# Reading a minibinder's interface with a YCII-related protein

The target is a bacterial YCII-related domain-containing protein: MSKKYVMWGSYCDQVLEKRTPHRQDHLDNLQALKNNGQLITIGPTQNLQKVFAVYVADTEAEARSLIEADPYWQHQIWTEYEIYEWVQVF

The starting design is a 94-residue minibinder: SLRAEVERFVDRFLRRGGDPEAAERMLRRILREFRRAQRRRGGSSPASRELARQVSEADLRAFRREAARGDPRAIARLLRQVARDAESDHLWLL

Predicted structure:
Amino acid sequence: MSKKYVMWGSYCDQVLEKRTPHRQDHLDNLQALKNNGQLITIGPTQNLQKVFAVYVADTEAEARSLIEADPYWQHQIWTEYEIYEWVQVF
Amino acid sequence: SLRAEVERFVDRFLRRGGDPEAAERMLRRILREFRRAQRRRGGSSPASRELARQVSEADLRAFRREAARGDPRAIARLLRQVARDAESDHLWLL
């Protein structure tokens, strides 16, 4: 029933400065999603240009809602993303 | 632990009217521990060290903004978060 969705997103310019007022709310949101079984993993690329995450949702529209409720999306710390239904093999 | 030390500092700091000079000294200590921890971990590449430096500078600038606003609760939140970052392998990247 539930599916997995890969998010491949972009951080804004000057992310280290711009994220600061929103970072606590972002980390709280990620923890809540993790606790609810709605987030499997998240991490940025080492250069902080991209974010990779795997969400759990019944539909793509629901997965998009989880991404877009994140404070980083709401405050343009994440500026764009792609989403793909994902089949985990290992 | 560093987080326990920071919690004790924050409790005193908030009770005593929020002395920003004392908070800056605590922040600089936390950032020193952060930088030491990052050198010990597998993220010791030149790129990783530079990014950790940039994070430390951004934290100092954020501190100066909150100190100028006179918001001791915002300063306390910053100190707590930087302490969590210093004790984690990678949380600071999020």

The site offers greasy patches at target Leu16, Leu27, Ile42, Pro44 and Leu48, interspersed with the charges of target Glu17, Arg19 and Arg23. The binder meets it with helices 3 and 4 and a tail running from Leu91 to Leu94. Residues not marked as the target's belong to the binder.

Nothing here is measured: the structures are predicted, and each outcome is inferred from how the modelled interface scores. Each variant is built on and compared with the reference, the best design so far.

## p.Leu51Ala, p.Gln81Glu, p.Leu91Glu

What happens when helix 3 loses a leucine while helix 4 and the tail gain acids?

Result: The substitutions are predicted to destabilize the complex severely. Leu51, Gln81 and Leu91 originally rest against target Leu48, Arg23 and Leu27, respectively. The variant cannot be placed reliably, so its contacts are unknown.

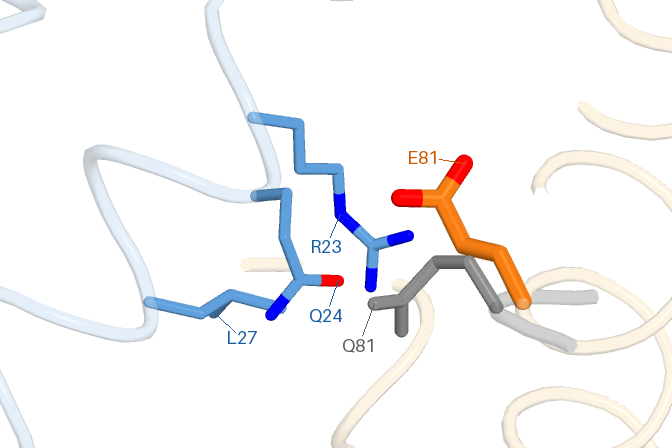
Substitution p.Gln81Glu, old side chain gray and new orange, with target Arg23, Gln24 and Leu27 in blue. Only one of the repeated predictions is pictured each time, with dashes for its possible hydrogen bonds; some don't hold up in repeat predictions, and the text doesn't count them.

## p.Gln54Met, p.Val55Leu, p.Leu91Pro

How does a greasier helix 3 fare alongside a tail proline?

Result: It is far inferior by the score. The binder shifts, Met54 reaches target Leu48, and position 55 loosens against target Leu16. Pro91 loses the backbone hydrogen bond to target Arg23, perhaps because proline restricts the tail's shape.

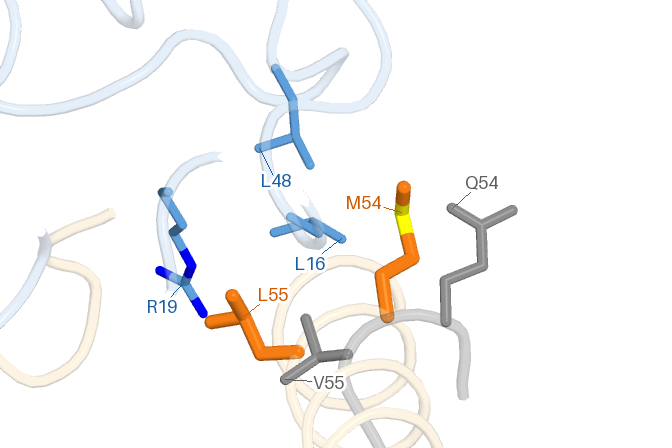
Substitutions p.Val55Leu and p.Gln54Met, with target Leu16, Arg19 and Leu48.

## p.Arg84Phe, p.Leu91Ser, p.Leu93Phe

What about phenylalanines in helix 4 and the tail, plus a serine?

Result: They are predicted to be very harmful together. Position 84 loses its hydrogen bond to target Gln24, Ser91 only grazes target Arg23, and Phe93 lacks leucine's fit against target Pro44 and Leu48. Any of these losses could matter.

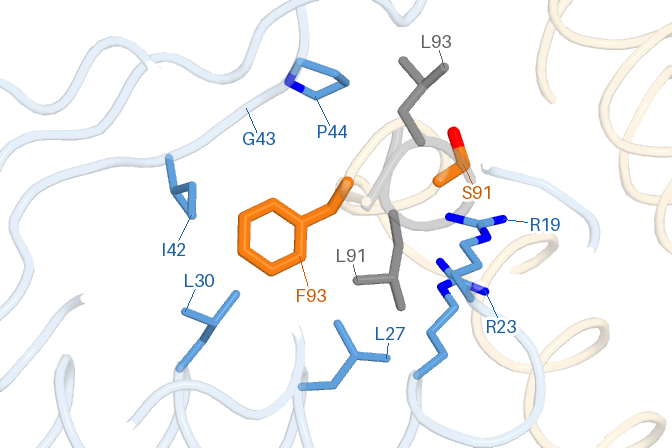
Substitutions p.Leu93Phe and p.Leu91Ser, with target Arg19, Arg23 and Pro44.

## p.Ala62Leu, p.Asp85Ile, p.Leu93Ser

What if both contacting helices become greasier and the tail more polar?

Result: The predicted effect is strongly deleterious. In a shifted pose, Leu62 meets target Thr20 and Ser93 hydrogen-bonds to target Tyr11 and His26. These gains apparently cannot replace Asp85's salt bridge to target Arg23 and Leu93's packing.

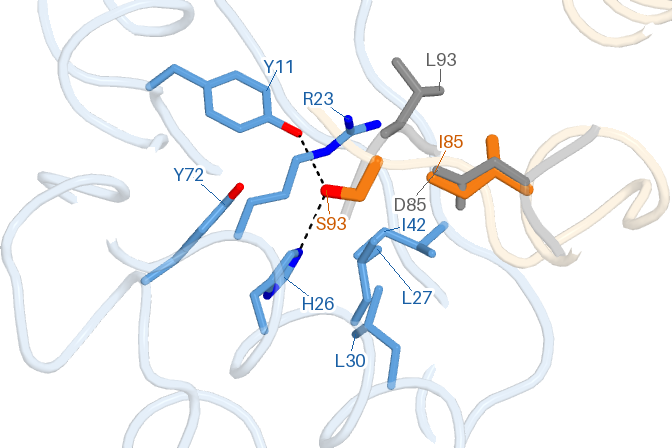
Substitutions p.Leu93Ser and p.Asp85Ile, the old binder overlaid on the new pose, with target Tyr11, Arg23, His26 and Leu27.

## p.Pro20Leu, p.Glu66Val, p.Ala83Glu

Do changes spread over helices 2, 3 and 4 matter?

Result: These are predicted to be neutral. None of the positions consistently touches the target, before or after. The starting design remains the reference.

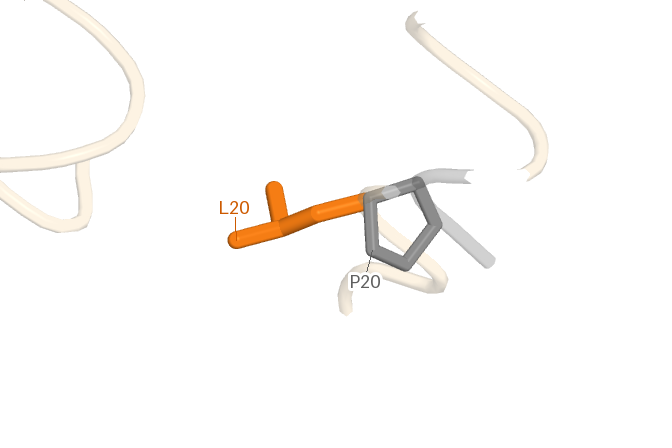
Substitution p.Pro20Leu, with no target residue nearby.

## p.Gly42Pro, p.Ser56Ala, p.Ala62Tyr

What comes of a loop proline with alanine and tyrosine on helix 3?

Result: The combination is predicted to be beneficial and becomes the reference. Where Ala62 only brushes target Thr20, tyrosine's broad ring lies against target Thr20 and Pro21. The other positions make no lasting contact, so Tyr62 is the likeliest contributor, though it is not tested alone.

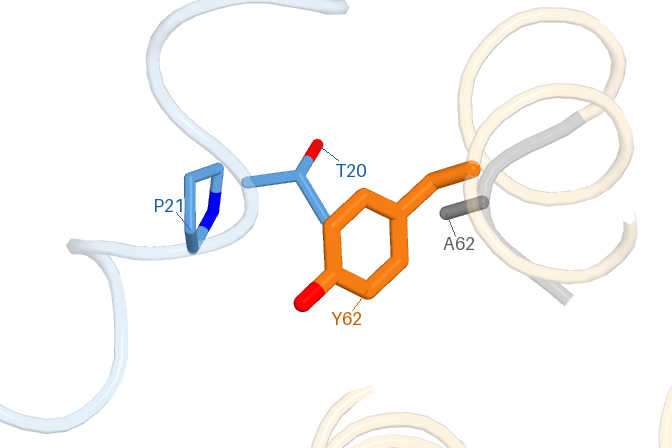
Substitution p.Ala62Tyr, with target Thr20 and Pro21.

## p.Leu51Val, p.Leu78Phe, p.Leu94Arg

How replaceable are three leucines in helix 3, helix 4 and the tail?

Result: The exchange is predicted to be highly damaging. Phe78 gains contact with target Thr20, but Val51 scarcely reaches target Leu48. Arg94 adds backbone hydrogen bonds yet abandons target Leu27 and Ile42, a nonpolar surface that probably suits a charge poorly.

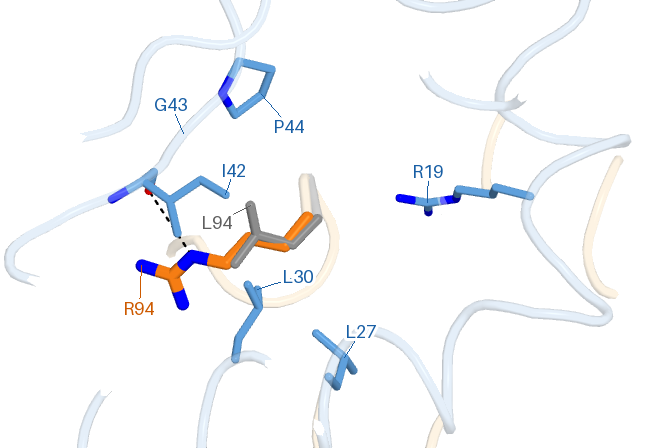
Substitution p.Leu94Arg, with target Arg19, Leu27 and Ile42.

## p.Ser48Ala, p.Asp85Arg, p.Leu94Pro

What follows a charge reversal on helix 4, a helix 3 alanine and a terminal proline?

Result: They are predicted to destabilize the complex greatly. Arg85 trades a salt bridge for likely repulsion from target Arg19 and Arg23. Pro94 relocates to target Tyr11, Val15 and Leu48, and Trp92's backbone releases target Arg19.

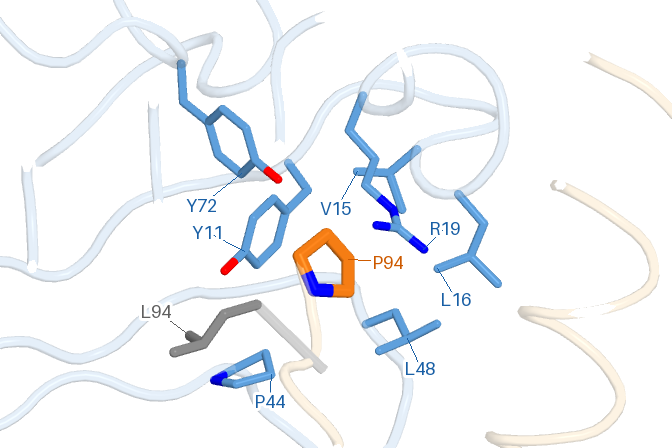
Substitution p.Leu94Pro, with target Tyr11, Val15 and Leu48.

## p.Ala47Ser, p.Tyr62Asn, p.Leu94Ser

How do small polar residues serve in helix 3 and the tail?

Result: By the score, this variant is much inferior. Asn62 hydrogen-bonds to target Thr20 but no longer covers target Pro21, and Ser94 leaves target Leu27 and Ile42. New hydrogen bonds seem a poor exchange for that packing.

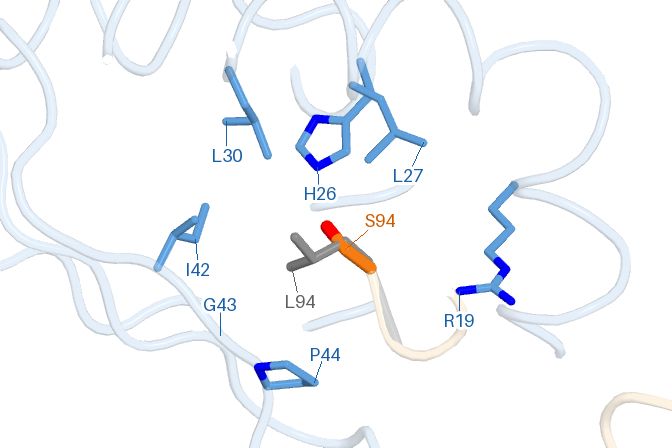
Substitution p.Leu94Ser, with target Arg19, Leu27 and Ile42.

## p.Ser48Glu, p.Asp59Tyr, p.Tyr62Ala

What if helix 3 carries its tyrosine one turn earlier and gains a glutamate?

Result: The rearrangement is predicted to be very harmful. Glu48 meets target Gln46 and Tyr59 hydrogen-bonds to target Arg23, but Ala62 gives up the packing on target Thr20 and Pro21. That patch again appears valuable.

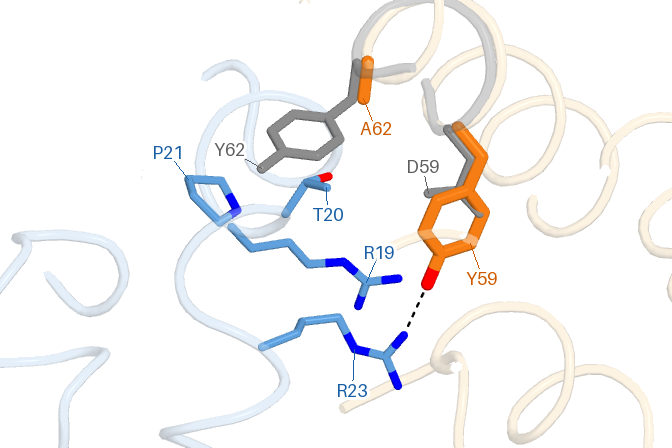
Substitutions p.Tyr62Ala and p.Asp59Tyr, with target Thr20, Pro21 and Arg23.

## p.Arg61Thr, p.Arg65Leu, p.Leu94Phe

What is the effect of removing two helix 3 arginines and ending on an aromatic ring?

Result: It is predicted to be strongly deleterious. Phe94 keeps leucine's contacts and adds target Gly43 and Pro44, so a wider footprint is no guarantee. Target Glu17 loses its salt bridge with Arg61, which may be the cost.

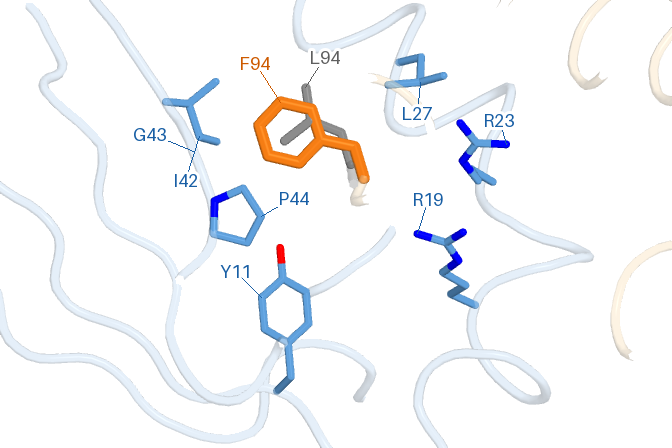
Substitution p.Leu94Phe, with target Leu27, Ile42, Gly43 and Pro44.

## p.Pro20Tyr, p.Gln54Arg, p.Arg65Glu

How does redistributing charge on helix 3 fare, with a tyrosine in helix 2?

Result: These substitutions are predicted to stabilize the complex, and all are carried forward. Arg54 lies along target Leu16 and takes over from Arg61 in pairing with target Glu17, a plausible use of its long stem and charged tip. Elsewhere, Arg77 gains salt bridges to target Asp25 and Asp28. Tyr20 and Glu65 make no persistent contact.

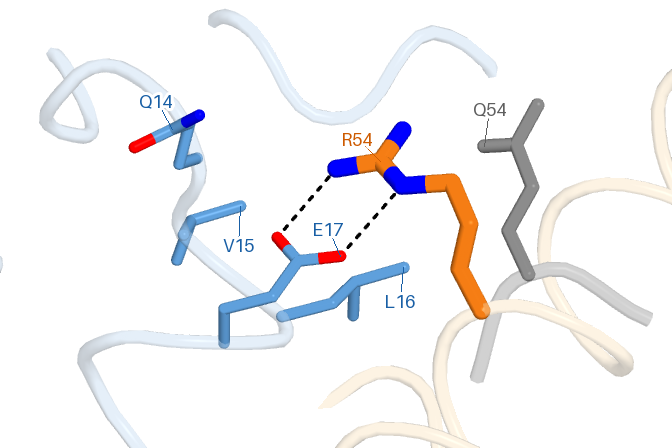
Substitution p.Gln54Arg, with target Leu16 and Glu17.

## p.Tyr62His, p.Asp85His, p.Leu91Ile

What do histidines on helices 3 and 4 and a tail isoleucine bring?

Result: The set is predicted to be severely damaging. His62 preserves tyrosine's contacts, but target Arg23 loses both the salt bridge from position 85 and the backbone hydrogen bond from position 91, the likelier explanation.

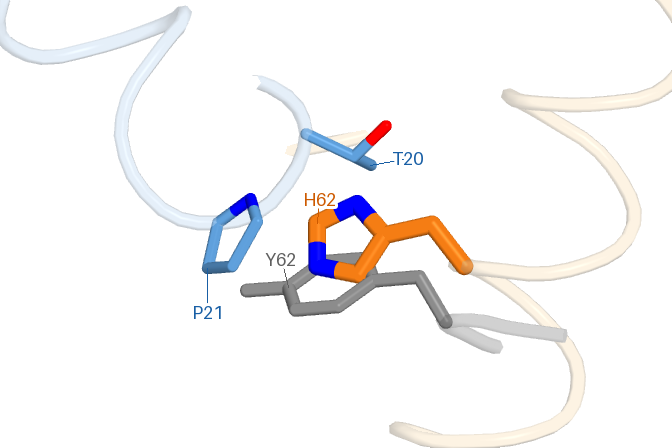
Substitution p.Tyr62His, with target Thr20 and Pro21.

## p.Ser48Thr, p.Leu51Arg, p.Trp92Pro

What if helix 3 takes threonine and arginine while the tail's tryptophan becomes proline?

Result: The changes are predicted to be harmless, but are not kept. Arg51 still leans on target Leu16 and Leu48, presumably through its hydrocarbon stem. Position 92 holds target Arg19 through its backbone, and proline preserves that bond.

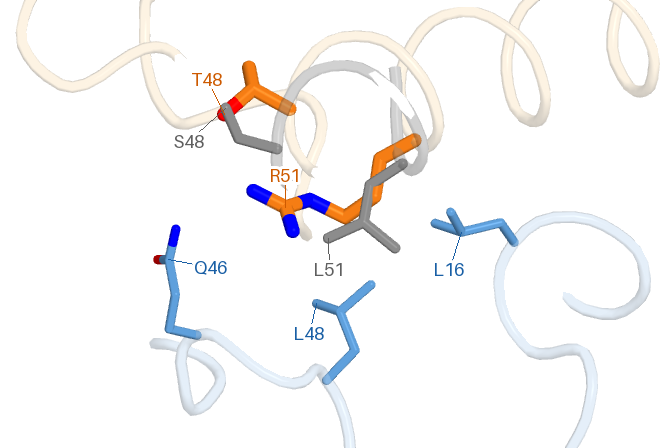
Substitutions p.Leu51Arg and p.Ser48Thr, with target Leu16, Gln46 and Leu48.

## p.Glu66Leu, p.Arg73Glu, p.Val82Ala

How does the design respond when helix 3 loses an acid and helix 4 gains glutamate and alanine?

Result: The variant is superior by the score and becomes the reference. None of these positions steadily engages the target in either design, so contacts do not explain the gain.

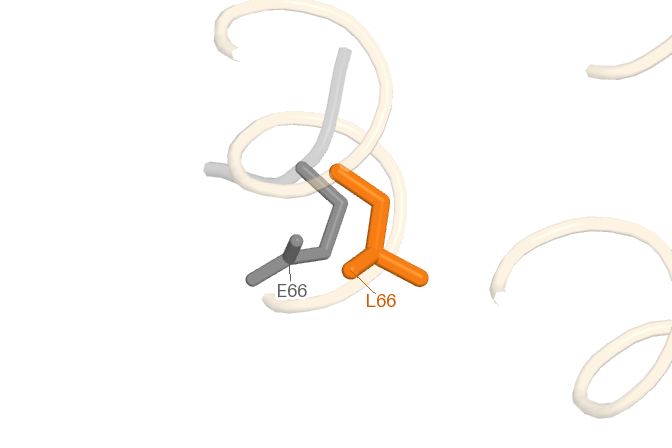
Substitution p.Glu66Leu, with no target residue close enough to draw.

## p.Ala58Val, p.Arg77Tyr, p.Trp92Met

What about valine on helix 3, tyrosine on helix 4 and methionine in the tail?

Result: Together they are predicted to destabilize the complex sharply. Val58 packs more closely and Met92 keeps the backbone bond. Tyr77 hydrogen-bonds to target Asp28 but cannot reproduce arginine's salt bridges, suggesting that this acidic patch prefers a positive partner.

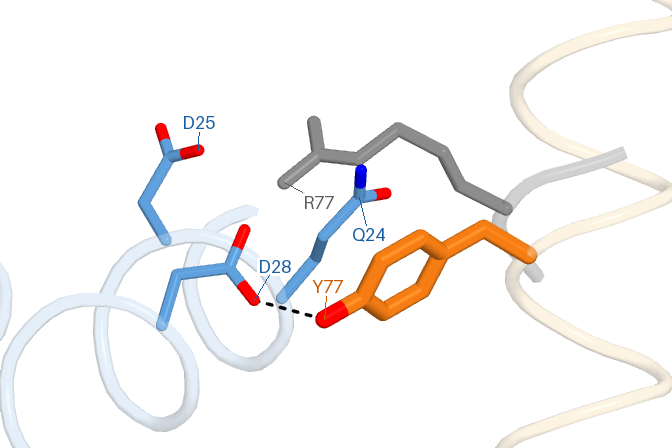
Substitution p.Arg77Tyr, with target Gln24, Asp25 and Asp28.

## p.Arg54Lys, p.Tyr62His, p.Asp85Tyr

How do two fairly conservative helix 3 swaps combine with a helix 4 tyrosine?

Result: They are predicted to be highly deleterious. All three positions still touch their partners, but the salt bridges to target Glu17 and Arg23 disappear, as does Leu91's backbone bond. Packing apparently cannot stand in for charge pairing here.

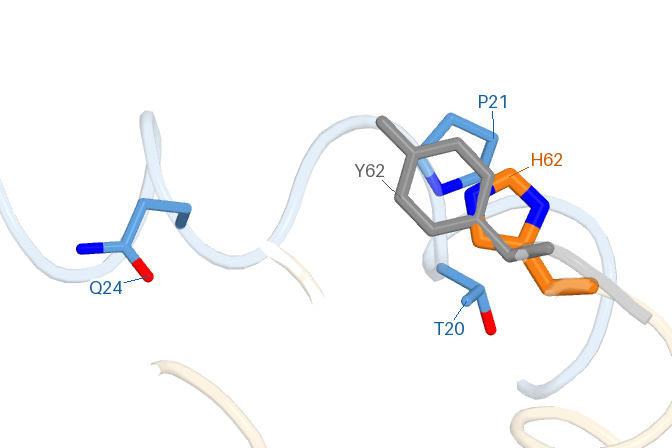
Substitution p.Tyr62His, with target Thr20, Pro21 and Gln24.

## p.Ile30Val, p.Ala47Glu, p.Ala83Glu

Does it matter if helix 2 loses a methyl group and helices 3 and 4 gain acids?

Result: The predicted effect is neutral, and the reference stands. Neither the old nor the new residues maintain contact with the target.

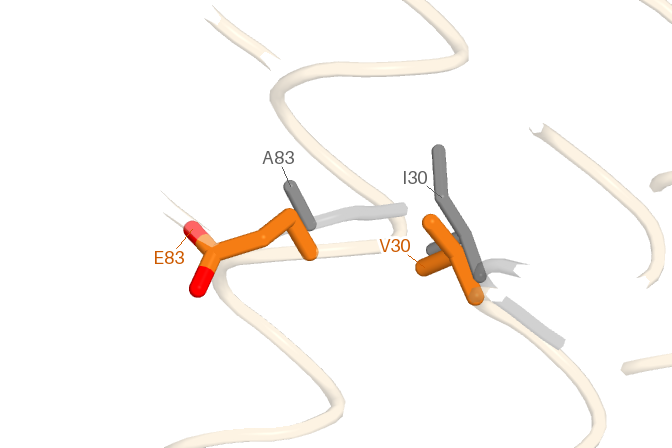
Substitutions p.Ile30Val and p.Ala83Glu, with no target residue nearby.

## p.Val55Glu, p.Asp59Ile, p.Tyr62Glu

What happens when helix 3 gains two acids and loses one?

Result: The trade is predicted to be tolerated, without displacing the reference. Glu55 stays against target Leu16 and adds a salt bridge to target Arg19, while Ile59 remains peripheral. Glu62 still covers target Thr20 and Pro21, so a ring seems optional, at least in this company.

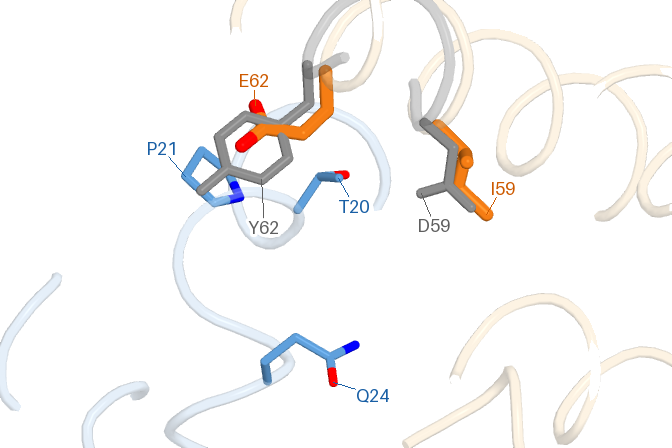
Substitutions p.Tyr62Glu and p.Asp59Ile, with target Thr20, Pro21 and Gln24.

## The final design

The best design overall is: SLRAEVERFVDRFLRRGGDYEAAERMLRRILREFRRAQRRRPGSSPASRELARRVAEADLRYFRELAARGDPEAIARLLRQAARDAESDHLWLL

It combines p.Gly42Pro, p.Ser56Ala and p.Ala62Tyr; p.Pro20Tyr, p.Gln54Arg and p.Arg65Glu; and p.Glu66Leu, p.Arg73Glu and p.Val82Ala. It is far superior to the start by the score, with a confidently predicted interface.

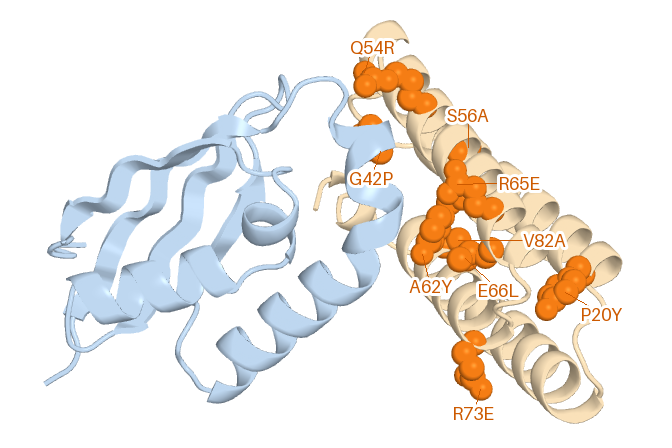
The final complex, target pale blue and binder pale orange, with side chains that differ from the start as orange spheres.

## What does this target want from a binder?

Because substitutions come in groups, lessons about single positions are inferences. On helix 3, the predictions favor enough hydrocarbon at positions 51 and 55 to cover target Leu16 and Leu48, even from charged residues. They also favor a side chain at 62, such as tyrosine, that spans target Thr20 and Pro21.

The favored charges complement the site: Arg54 for target Glu17, Arg77 for target Asp25 and Asp28, and Asp85 for target Arg23. Gln81 adds packing against target Gln24 and Leu27.

In the tail, the predictions favor keeping leucine at 91, 93 and 94, the last two covering target Pro44, Leu48, Leu27 and Ile42 while the backbone hydrogen-bonds to target Arg19, Arg23 and Tyr72. Position 92 contributes through its backbone and accepts proline.

They disfavor shrinking positions 51 or 62 and leaving target Glu17 unpaired. Above all, every variant that replaces Asp85 or a tail leucine is predicted to be strongly damaging.